# Tuning an antibody against a Methanospirillum HAMP domain-containing protein

The target is a HAMP domain-containing protein from Methanospirillum: MNQEGDVNRLLGEVNSLAAHISEGRLFERLDISVYEGLDREIREEINALINAALLPYQFMAEKIRVISTGEIPDRIEEEFSGAFEDTRNNLNQCIDAINLLVSDGLLLTKAMEDGRLDIRTDAGRHQASSVQSSRALIVLLMR

The starting antibody Fv, numbered sequentially along each chain: VH: QVQLQESGPGLVKPSETLSLTCTVSGSSLTDFGVHWVRQPPGKGLEGLGVIKRSGSPLYNSALMSRVTISKDNSKSQVSLKMSSLTAADTAVYYCARALEFSALDVWGQGTTVTVSS VL: DIQMTQSPSSLSASLGDRVTISCSASQGIIGLLNWYQQKPDGTVKLLIYYTSSLQSGVPSRFSGSGSGTDYTLTISSLQPEDIATYYCQQGSNARVTFGGGTKLEIK

Backbone model:
């Protein structure tokens, strides 16, 4: 295959992959198994670029999917940079806030079962919206 | 070329603390995490934990009460300490460099640790 | 921790055979599945990362596929140097876990 034919084949493969990605098919990569030398290296680097862009998104989307089922996922321990790190930190803050709200609810439920109405949530540990939910639970309990 | 080399005592006594060192050459410890993985004789690979590039450790659940992983970026060294050793801790211990999402792309040659009276 | 189940535990095949090794995760791992080769001398090297990406220097006869919880390593034409034990490993969280291994032997 001459260099122009090799480049045209690569271009066709990249265009096909890009179309699939735009349709939401995010797991496909360029096939490197039938190539060697520079043809393989170029495809490896393109796949690395795609991984760098898509894997952080897919990882965080999975955490959101777990939350949507009513489960609380583990915090993200993987390290990221730039905007991905900001997104990870924000998502971890959401997970932390959900855990605290559930913990406060369980504590209040146990206090009600044990006949203890003197237990209170620690409002200083919560984000603003969590604090409002904890206060509402305390007000309800006091009535 | 990034290379990892484990070092430490080959023979330790039960109830003592294992102390292993992984020396990293060819790259900076600020750029990647380093995992410790062990393999008991005739058994498979078992992850022990990681020291992330930030310096924060994370441990696999089964051993987290006995394992401490730390690093010294200026010496390019990662440390594994494991307390309260038993014969079950006899294994080959590896350190490995992590790419993103814990793909372990460079492994040390491993060091054999025998826990025996 | 995420449990990884690998099958078969051992496999005997002839030179030139197509060999397939399976790996299953206890939960979805979003394609963050890696494959390793451990030679009889204990040397471990990465073969495939993120399901299907071949590590530099790995022969093209190795390939990986899968999604969700189920993943496969394939050797298209078995060579004598492929005598080794193969491990899958999930990277969807930093507490990496490995499959039990598949010991590959040549008939």
């Amino acid at each position: 295959m001459n260099q122009e034919g090799d480049v045209n084949r690569l271009l066709g493969e990249v265009n096909s992959l890009a179309a699939h990605i735009s349709e939401g098919r995010l797991f496909e990569r360029l096939d490197i198994s039938v190539y060697e030398g520079l043809d393989r290296e170029i495809r490896e680097e393109i796949n690395a670029l795609i991984n760098a862009a898509l894997l952080p998104y897919q990882f965080m989307a999975e955490k959101i999917r777990v939350i949507s089922t009513g489960e609380i996922p583990d915090r993200i321990e993987e390290e990221f940079s730039g905007a991905f790190e900001d997104t990870r930190n924000n998502l971890n803050q959401c997970i932390d806030a959900i855990n605290l709200l559930v913990s406060d609810g369980l504590l209040l439920t146990k206090a009600m079962e044990d006949g203890r109405l003197d237990i209170r949530t620690d409002a200083g540990r919560h984000q603003a919206s969590s604090v409002q939910s904890s206060r509402a639970l305390i007000v309800l309990l006091m009535r | 070329q990034v290379q990892l080399q484990e070092s430490g005592p080959g023979l330790v006594k039960p109830s003592e603390t294992l102390s292993l060192t992984c020396t990293v050459s060819g790259s900076s410890l600020t750029d990647f995490g380093v995992h410790w993985v062990r393999q008991p004789p005739g058994k498979g690979l078992e992850g022990l934990g990681v020291i992330k590039r930030s310096g924060s450790p994370l441990y696999n659940s089964a051993l987290m009460s006995r394992v401490t992983i730390s690093k010294d970026n200026s010496k390019s060294q990662v440390s594994l300490k494991m307390s309260s050793l038993t014969a079950a801790d006899t294994a080959v211990y590896y350190c490995a460099r992590a790419l993103e999402f814990s793909a372990l792309d460079v492994w040390g040659q491993g060091t054999t640790v025998t826990v025996s009276s | 921790d995420i449990q990884m189940t690998q099958s078969p535990s051992s496999l005997s095949a002839s030179l030139g055979d197509r060999v397939t090794i399976s790996c299953s995760a206890s939960q979805g791992i979003i394609g963050l599945l890696n494959w390793y080769q451990q030679k009889p001398d204990g040397t471990v090297k990465l073969l495939i990362y993120y399901t299907s990406s071949l590590q530099s220097g790995v022969p093209s006869r190795f390939s990986g596929s899968g999604s969700g919880t189920d993943y496969t390593l394939t050797i298209s034409s078995l060579q004598p140097e492929d005598i080794a034990t193969y491990y899958c490993q999930q990277g969807s969280n930093a507490r990496v876990t490995f499959g039990g291994g598949t010991k590959l032997e040549i008939k």

All structures and effects here come from computation, and none from experiment.

1. What does isoleucine in place of light-chain Gly31 do? Result: The mutant outperforms the starting design in silico and becomes the current lead. Glycine, in CDR-L1, makes no steady contact, whereas isoleucine packs against the target's Phe27 and Leu55. Light-chain Ile30 and Ser67 also gain contacts. Covering these hydrophobic target residues with a nonpolar side chain probably explains the gain.

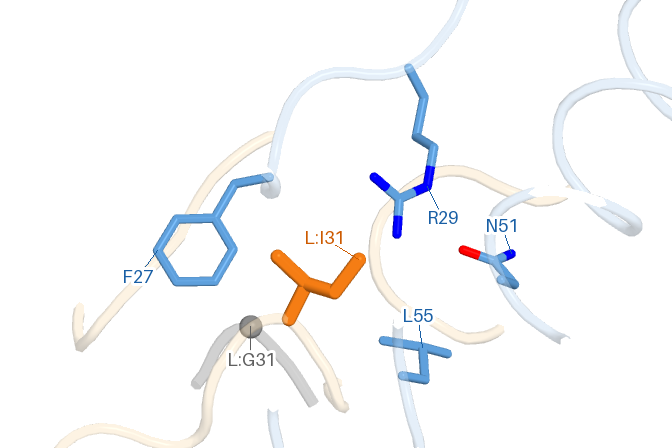
Isoleucine in place of light-chain Gly31 near Phe27 and Leu55, with the old residue gray, the new one orange and the target's residues blue. These views use one predicted model apiece and draw its polar contacts as dashes; the description keeps to bonds found in a majority of the models.

2. What about leucine in place of both heavy-chain Glu100 and light-chain Ile30? Result: Predicted affinity is higher, and both replacements are carried forward. In CDR-H3, glutamate has no lasting contact, while leucine rests against the target's Glu78 and Phe80. Light-chain Leu30 keeps the target's Phe27, Gln58 and Phe59 and adds Glu62. Removing a negative charge near an acidic loop may help, but the two effects cannot be separated.

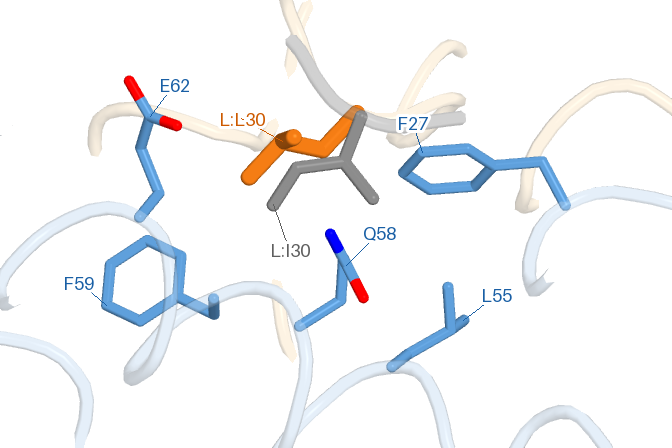
Leucine in place of light-chain Ile30, with the target's Phe27, Gln58, Phe59 and Glu62.

3. How does histidine fare in place of heavy-chain Arg53? Result: It is predicted to diminish binding sharply, so arginine stays. This CDR-H2 arginine hydrogen-bonds to the target's Glu79, Phe80 backbone and Ser81; histidine merely lies against Glu79. Heavy-chain Lys52 also loses its salt bridge to the target's Glu77, though light-chain Arg95 gains one. The shorter, mostly neutral histidine seems unable to sustain the polar network.

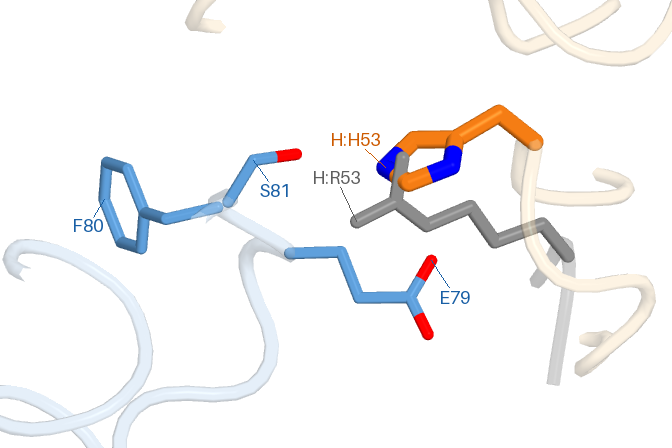
Histidine in place of heavy-chain Arg53, with the target's Glu79, Phe80 and Ser81.

4. What happens with arginine in place of heavy-chain Phe101? Result: The mutant badly underperforms the current lead in silico and is dropped. Phenylalanine, in CDR-H3, nestles among the target's Leu55, Pro56, Phe59, Glu78 and Phe80. The mutant cannot be placed reliably, so its contacts are unknown, but burying a charge in this largely hydrophobic pocket is likely to be costly.

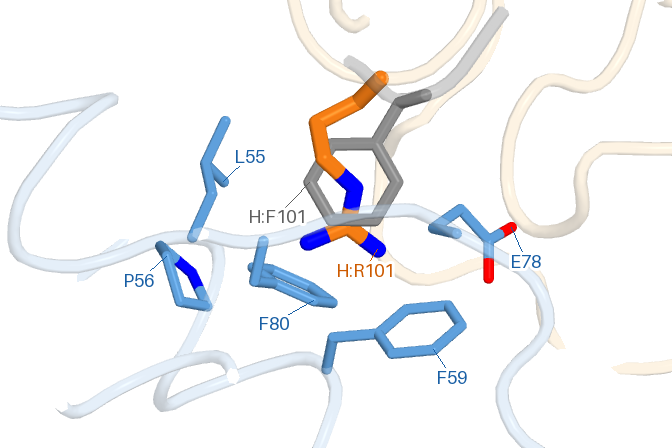
Arginine in place of heavy-chain Phe101, with the target's Leu55, Pro56, Phe59 and Phe80.

5. What comes of phenylalanine in place of light-chain Leu54, plus leucine in place of light-chain Ala94? Result: The pair is predicted to boost binding and joins the current lead. In CDR-L2, Leu54 only grazes the target, whereas phenylalanine packs against its Ile32 and Arg40. In CDR-L3, leucine reaches the target's Glu77 and Glu78, which alanine does not steadily touch. The added surface, from either or both, appears to outweigh hydrogen bonds lost by heavy-chain Arg53 and Phe101.

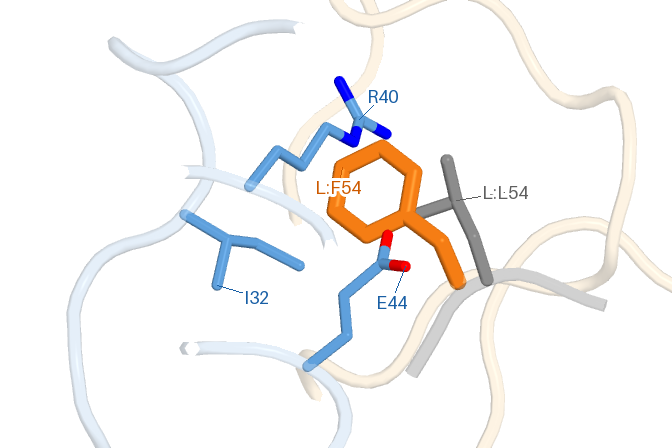
Phenylalanine in place of light-chain Leu54, with the target's Ile32, Arg40 and Glu44.

6. What about isoleucine in place of heavy-chain Leu100, with aspartate in place of light-chain Tyr50? Result: Predicted affinity is lower, and neither is kept. Isoleucine retains the target's Phe80 and adds Glu79. In CDR-L2, tyrosine covers the target's Asn51 and Leu55, but aspartate reaches only Leu55. Light-chain Ser60 also loses a hydrogen bond to the target's Glu36. The missing ring is a plausible cause, though not an isolated one.

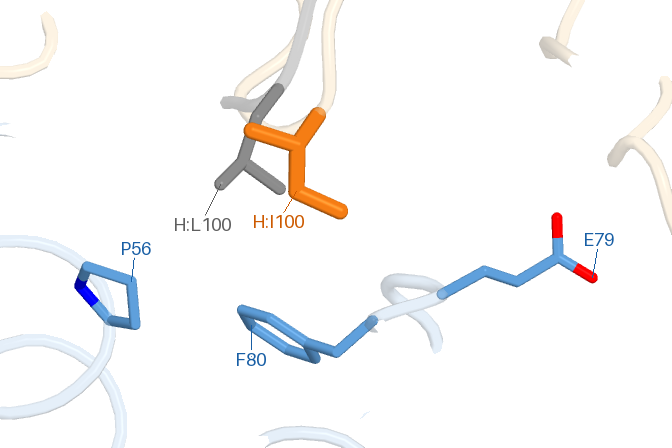
Isoleucine in place of heavy-chain Leu100, with the target's Glu79 and Phe80.

7. How does proline do in place of light-chain Ile31? Result: It is expected to hurt binding, so isoleucine remains. Proline still meets the target's Phe27 but gives up Leu55. Its compact ring probably lacks the reach to span both.

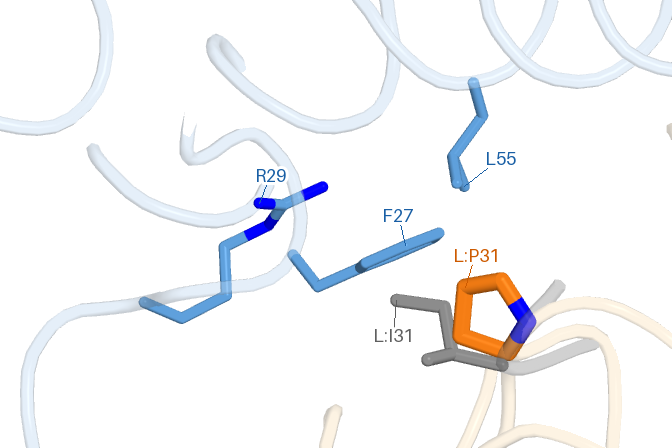
Proline in place of light-chain Ile31, with the target's Phe27 and Leu55.

8. What is the effect of leucine in place of heavy-chain Phe101? Result: The mutant underperforms in silico and is set aside. Leucine keeps the target's Leu55, Phe59 and Phe80 and picks up Glu78, but loses Pro56. Hydrogen bonds gained elsewhere do not compensate, suggesting that the pocket needs the shape of the ring as well as its hydrophobicity.

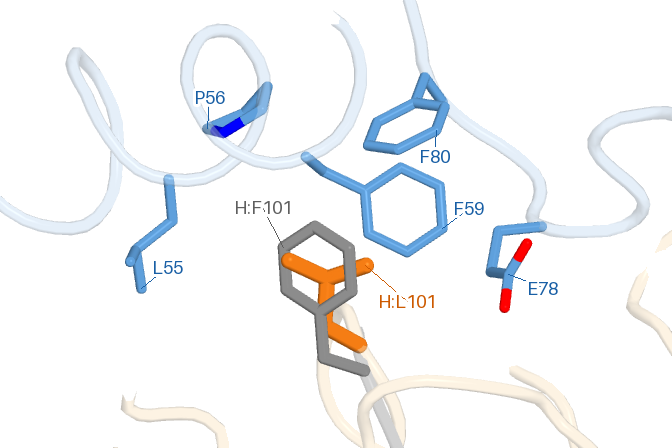
Leucine in place of heavy-chain Phe101, with the target's Leu55, Pro56, Phe59 and Phe80.

9. What follows from tryptophan in place of light-chain Leu30 and serine in place of light-chain Ile31? Result: Predicted affinity is far lower, and the current lead stands. Tryptophan hydrogen-bonds to the target's Glu62 but abandons Phe27 and Phe59. Serine only brushes Phe27 and loses Leu55. Together they strip away much of the nonpolar packing of CDR-L1, which a new hydrogen bond apparently cannot offset.

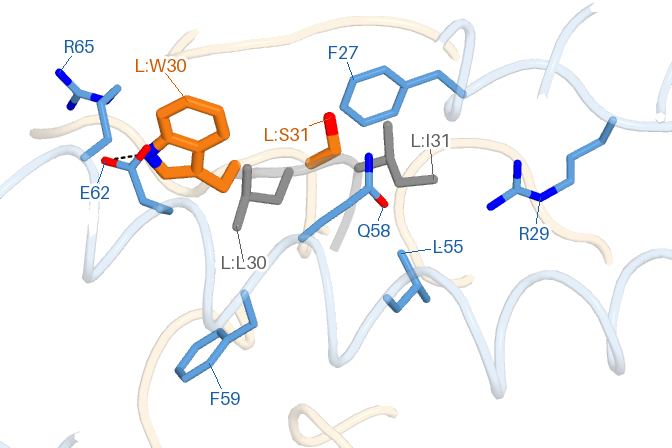
Tryptophan and serine in place of light-chain Leu30 and Ile31, with the target's Phe27, Leu55, Phe59 and Glu62.

10. How does tyrosine fare in place of heavy-chain Arg53? Result: It is predicted to diminish binding and is not adopted. Tyrosine preserves the backbone-mediated hydrogen bonds with the target's Glu79 and Phe80, but cannot form the salt bridge that arginine makes to Glu79 in the current lead. Positive charge seems to matter here, and the retained bonds may explain a milder setback than with histidine.

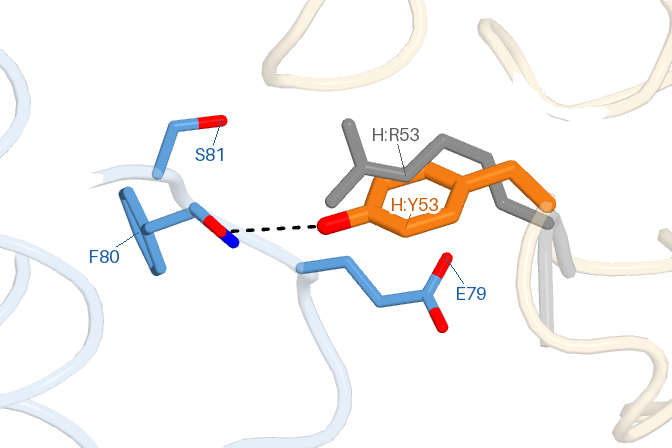
Tyrosine in place of heavy-chain Arg53, with the target's Glu79 and Phe80.

11. What does threonine in place of light-chain Tyr50 do? Result: Predicted affinity falls, so tyrosine is retained. Like aspartate, threonine touches the target's Leu55 but misses Asn51. With no other contact changing, this suggests that the broad ring is valuable for covering both along the helix.

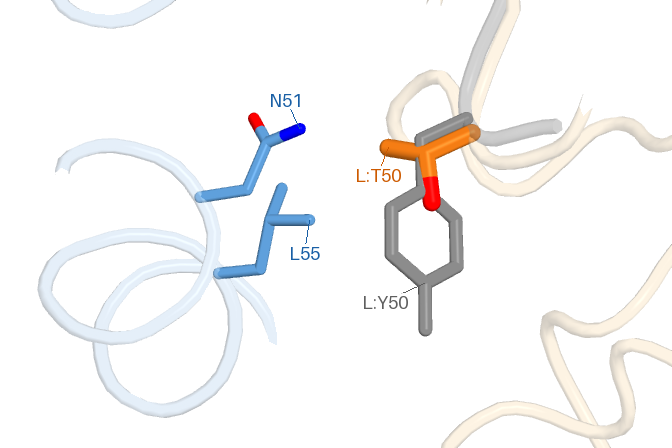
Threonine in place of light-chain Tyr50, with the target's Asn51 and Leu55.

12. What about threonine in place of heavy-chain Ser54, with phenylalanine in place of light-chain Leu30? Result: This mutant underperforms in silico and goes no further. In CDR-H2, threonine reproduces serine's hydrogen bonds to the target's Glu79. Phenylalanine holds the target's Phe27 and Glu62 but trades Phe59 for Gln58, and light-chain Ser60 loses its bond to Glu36. As with tryptophan, an aromatic ring may fit poorly here, though both were tested only in pairs.

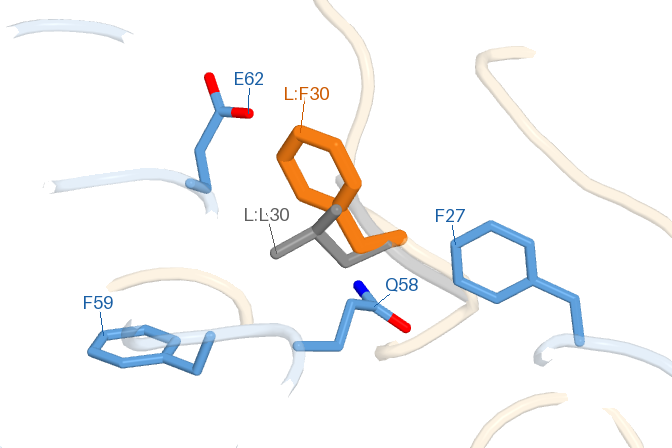
Phenylalanine in place of light-chain Leu30, with the target's Phe27, Gln58, Phe59 and Glu62.

13. What happens with isoleucine in place of heavy-chain Phe101 and glutamine in place of light-chain Leu30? Result: The combination is expected to hurt binding severely and is discarded. Isoleucine misses the target's Pro56. Glutamine keeps Phe27 and gains a backbone hydrogen bond with Gln58, but lets go of Phe59 and Glu62. Heavy-chain Leu100 also slips off the target's Phe80, so packing losses probably accumulate across both chains.

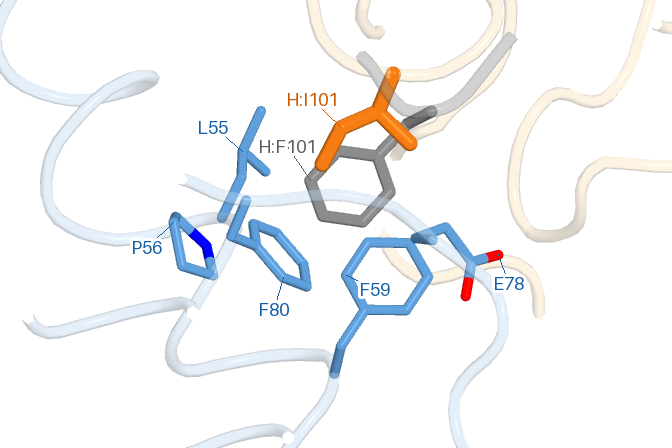
Isoleucine in place of heavy-chain Phe101, with the target's Leu55, Pro56, Phe59 and Phe80.

14. How does serine do in place of light-chain Asn93? Result: Predicted affinity is about the same, and the current lead is kept. Either residue at this CDR-L3 position only skims the target's Glu78, so little seems to be at stake. Light-chain Phe54 loses contact with the target's Arg40 at no evident cost.

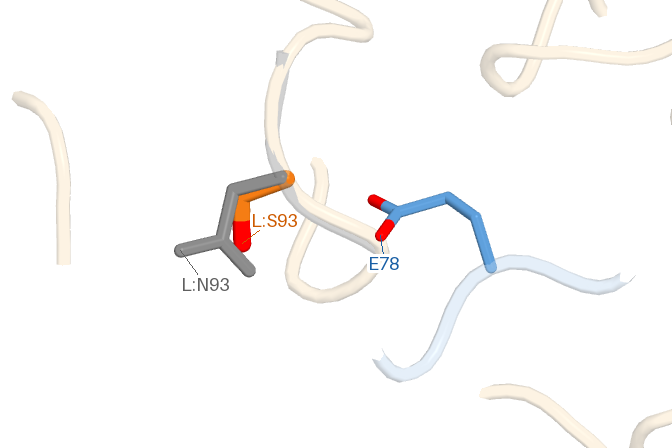
Serine in place of light-chain Asn93, beside the target's Glu78.

15. What comes of arginine in place of light-chain Tyr50? Result: It is predicted to diminish binding greatly, and tyrosine stays. Arginine keeps the target's Leu55 and loses Asn51, while light-chain Ser60 loses its bond to Glu36. Aspartate shows similar losses with a smaller setback, so contacts alone do not explain the size of this drop.

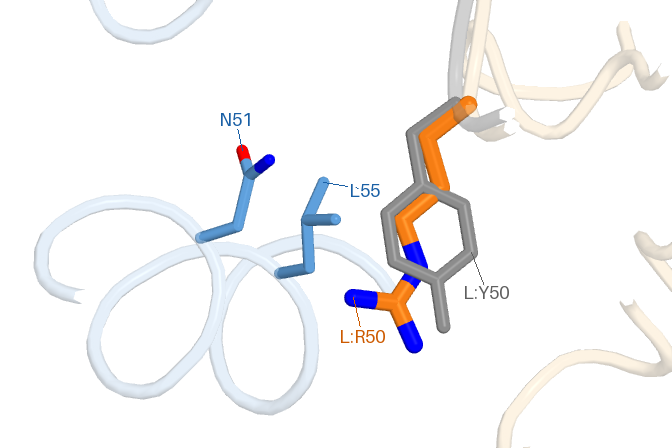
Arginine in place of light-chain Tyr50, with the target's Asn51 and Leu55.

16. What is the effect of isoleucine in place of heavy-chain Leu58? Result: The mutant roughly matches the current lead in silico and is not carried forward. Both side chains lie against the target's Glu77, so this CDR-H2 position appears indifferent to where the branch sits.

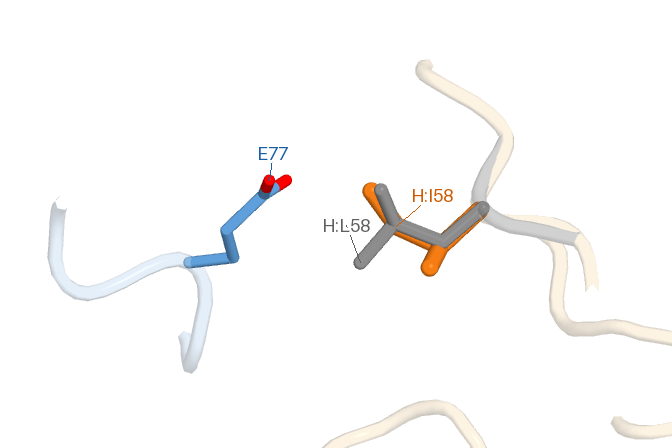
Isoleucine in place of heavy-chain Leu58, beside the target's Glu77.

17. What about tyrosine in place of heavy-chain Phe101, with serine in place of light-chain Tyr50? Result: Predicted affinity is lower, leaving the current lead unchanged. The new tyrosine keeps the target's Leu55, Phe59 and Phe80 but loses Pro56, while serine scarcely reaches Asn51 or Leu55. Both losses echo earlier mutants, and either could be responsible.

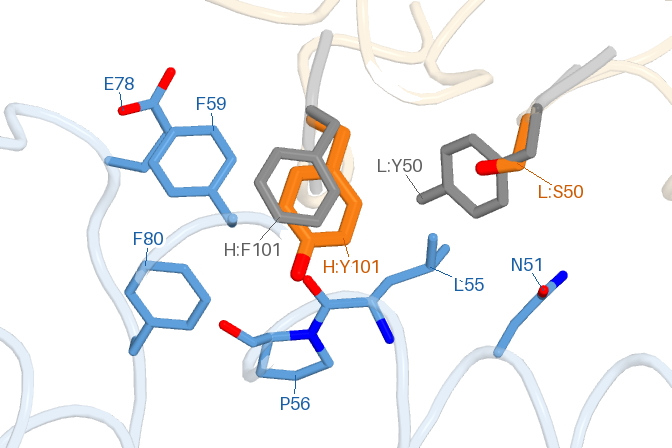
Tyrosine in place of heavy-chain Phe101 and serine in place of light-chain Tyr50, with the target's Asn51, Leu55, Pro56 and Phe59.

The best design overall is mutant 5, which carries heavy-chain Leu100 and light-chain Leu30, Ile31, Phe54 and Leu94. It far outperforms the starting design in silico, with a confidently modelled interface.

Its sequence: VH: QVQLQESGPGLVKPSETLSLTCTVSGSSLTDFGVHWVRQPPGKGLEGLGVIKRSGSPLYNSALMSRVTISKDNSKSQVSLKMSSLTAADTAVYYCARALLFSALDVWGQGTTVTVSS VL: DIQMTQSPSSLSASLGDRVTISCSASQGILILLNWYQQKPDGTVKLLIYYTSSFQSGVPSRFSGSGSGTDYTLTISSLQPEDIATYYCQQGSNLRVTFGGGTKLEIK

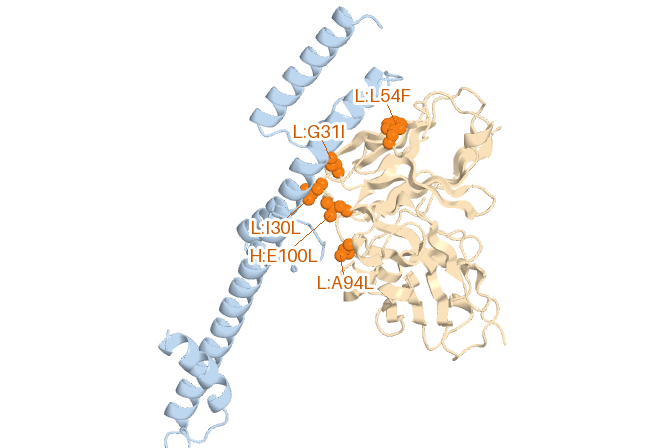
The whole final complex, with the target pale blue, the binder pale orange and side chains that differ from the start as orange spheres.

So what does this target want? The predictions favor close nonpolar packing over its Phe27, Leu55, Pro56, Phe59 and Phe80. That means phenylalanine at heavy-chain 101, aliphatic side chains at heavy-chain 100 and light-chain 30 and 31, and tyrosine at light-chain 50 to span the target's Asn51 and Leu55. Larger hydrophobic residues at light-chain 54 and 94 are favored as a pair.

At the target's acidic loop, Glu77 to Glu79, the favored design offers positive charge and hydrogen bonds through heavy-chain Lys52, Arg53 and Ser54. Light-chain 93 and heavy-chain 58 tolerate the conservative replacements tried.

The predictions argue against arginine at heavy-chain 101 or light-chain 50, histidine or tyrosine at heavy-chain 53, and smaller side chains at light-chain 31 and 50 or heavy-chain 101. Aromatic or polar residues at light-chain 30 also look unpromising, though that evidence comes only from paired replacements.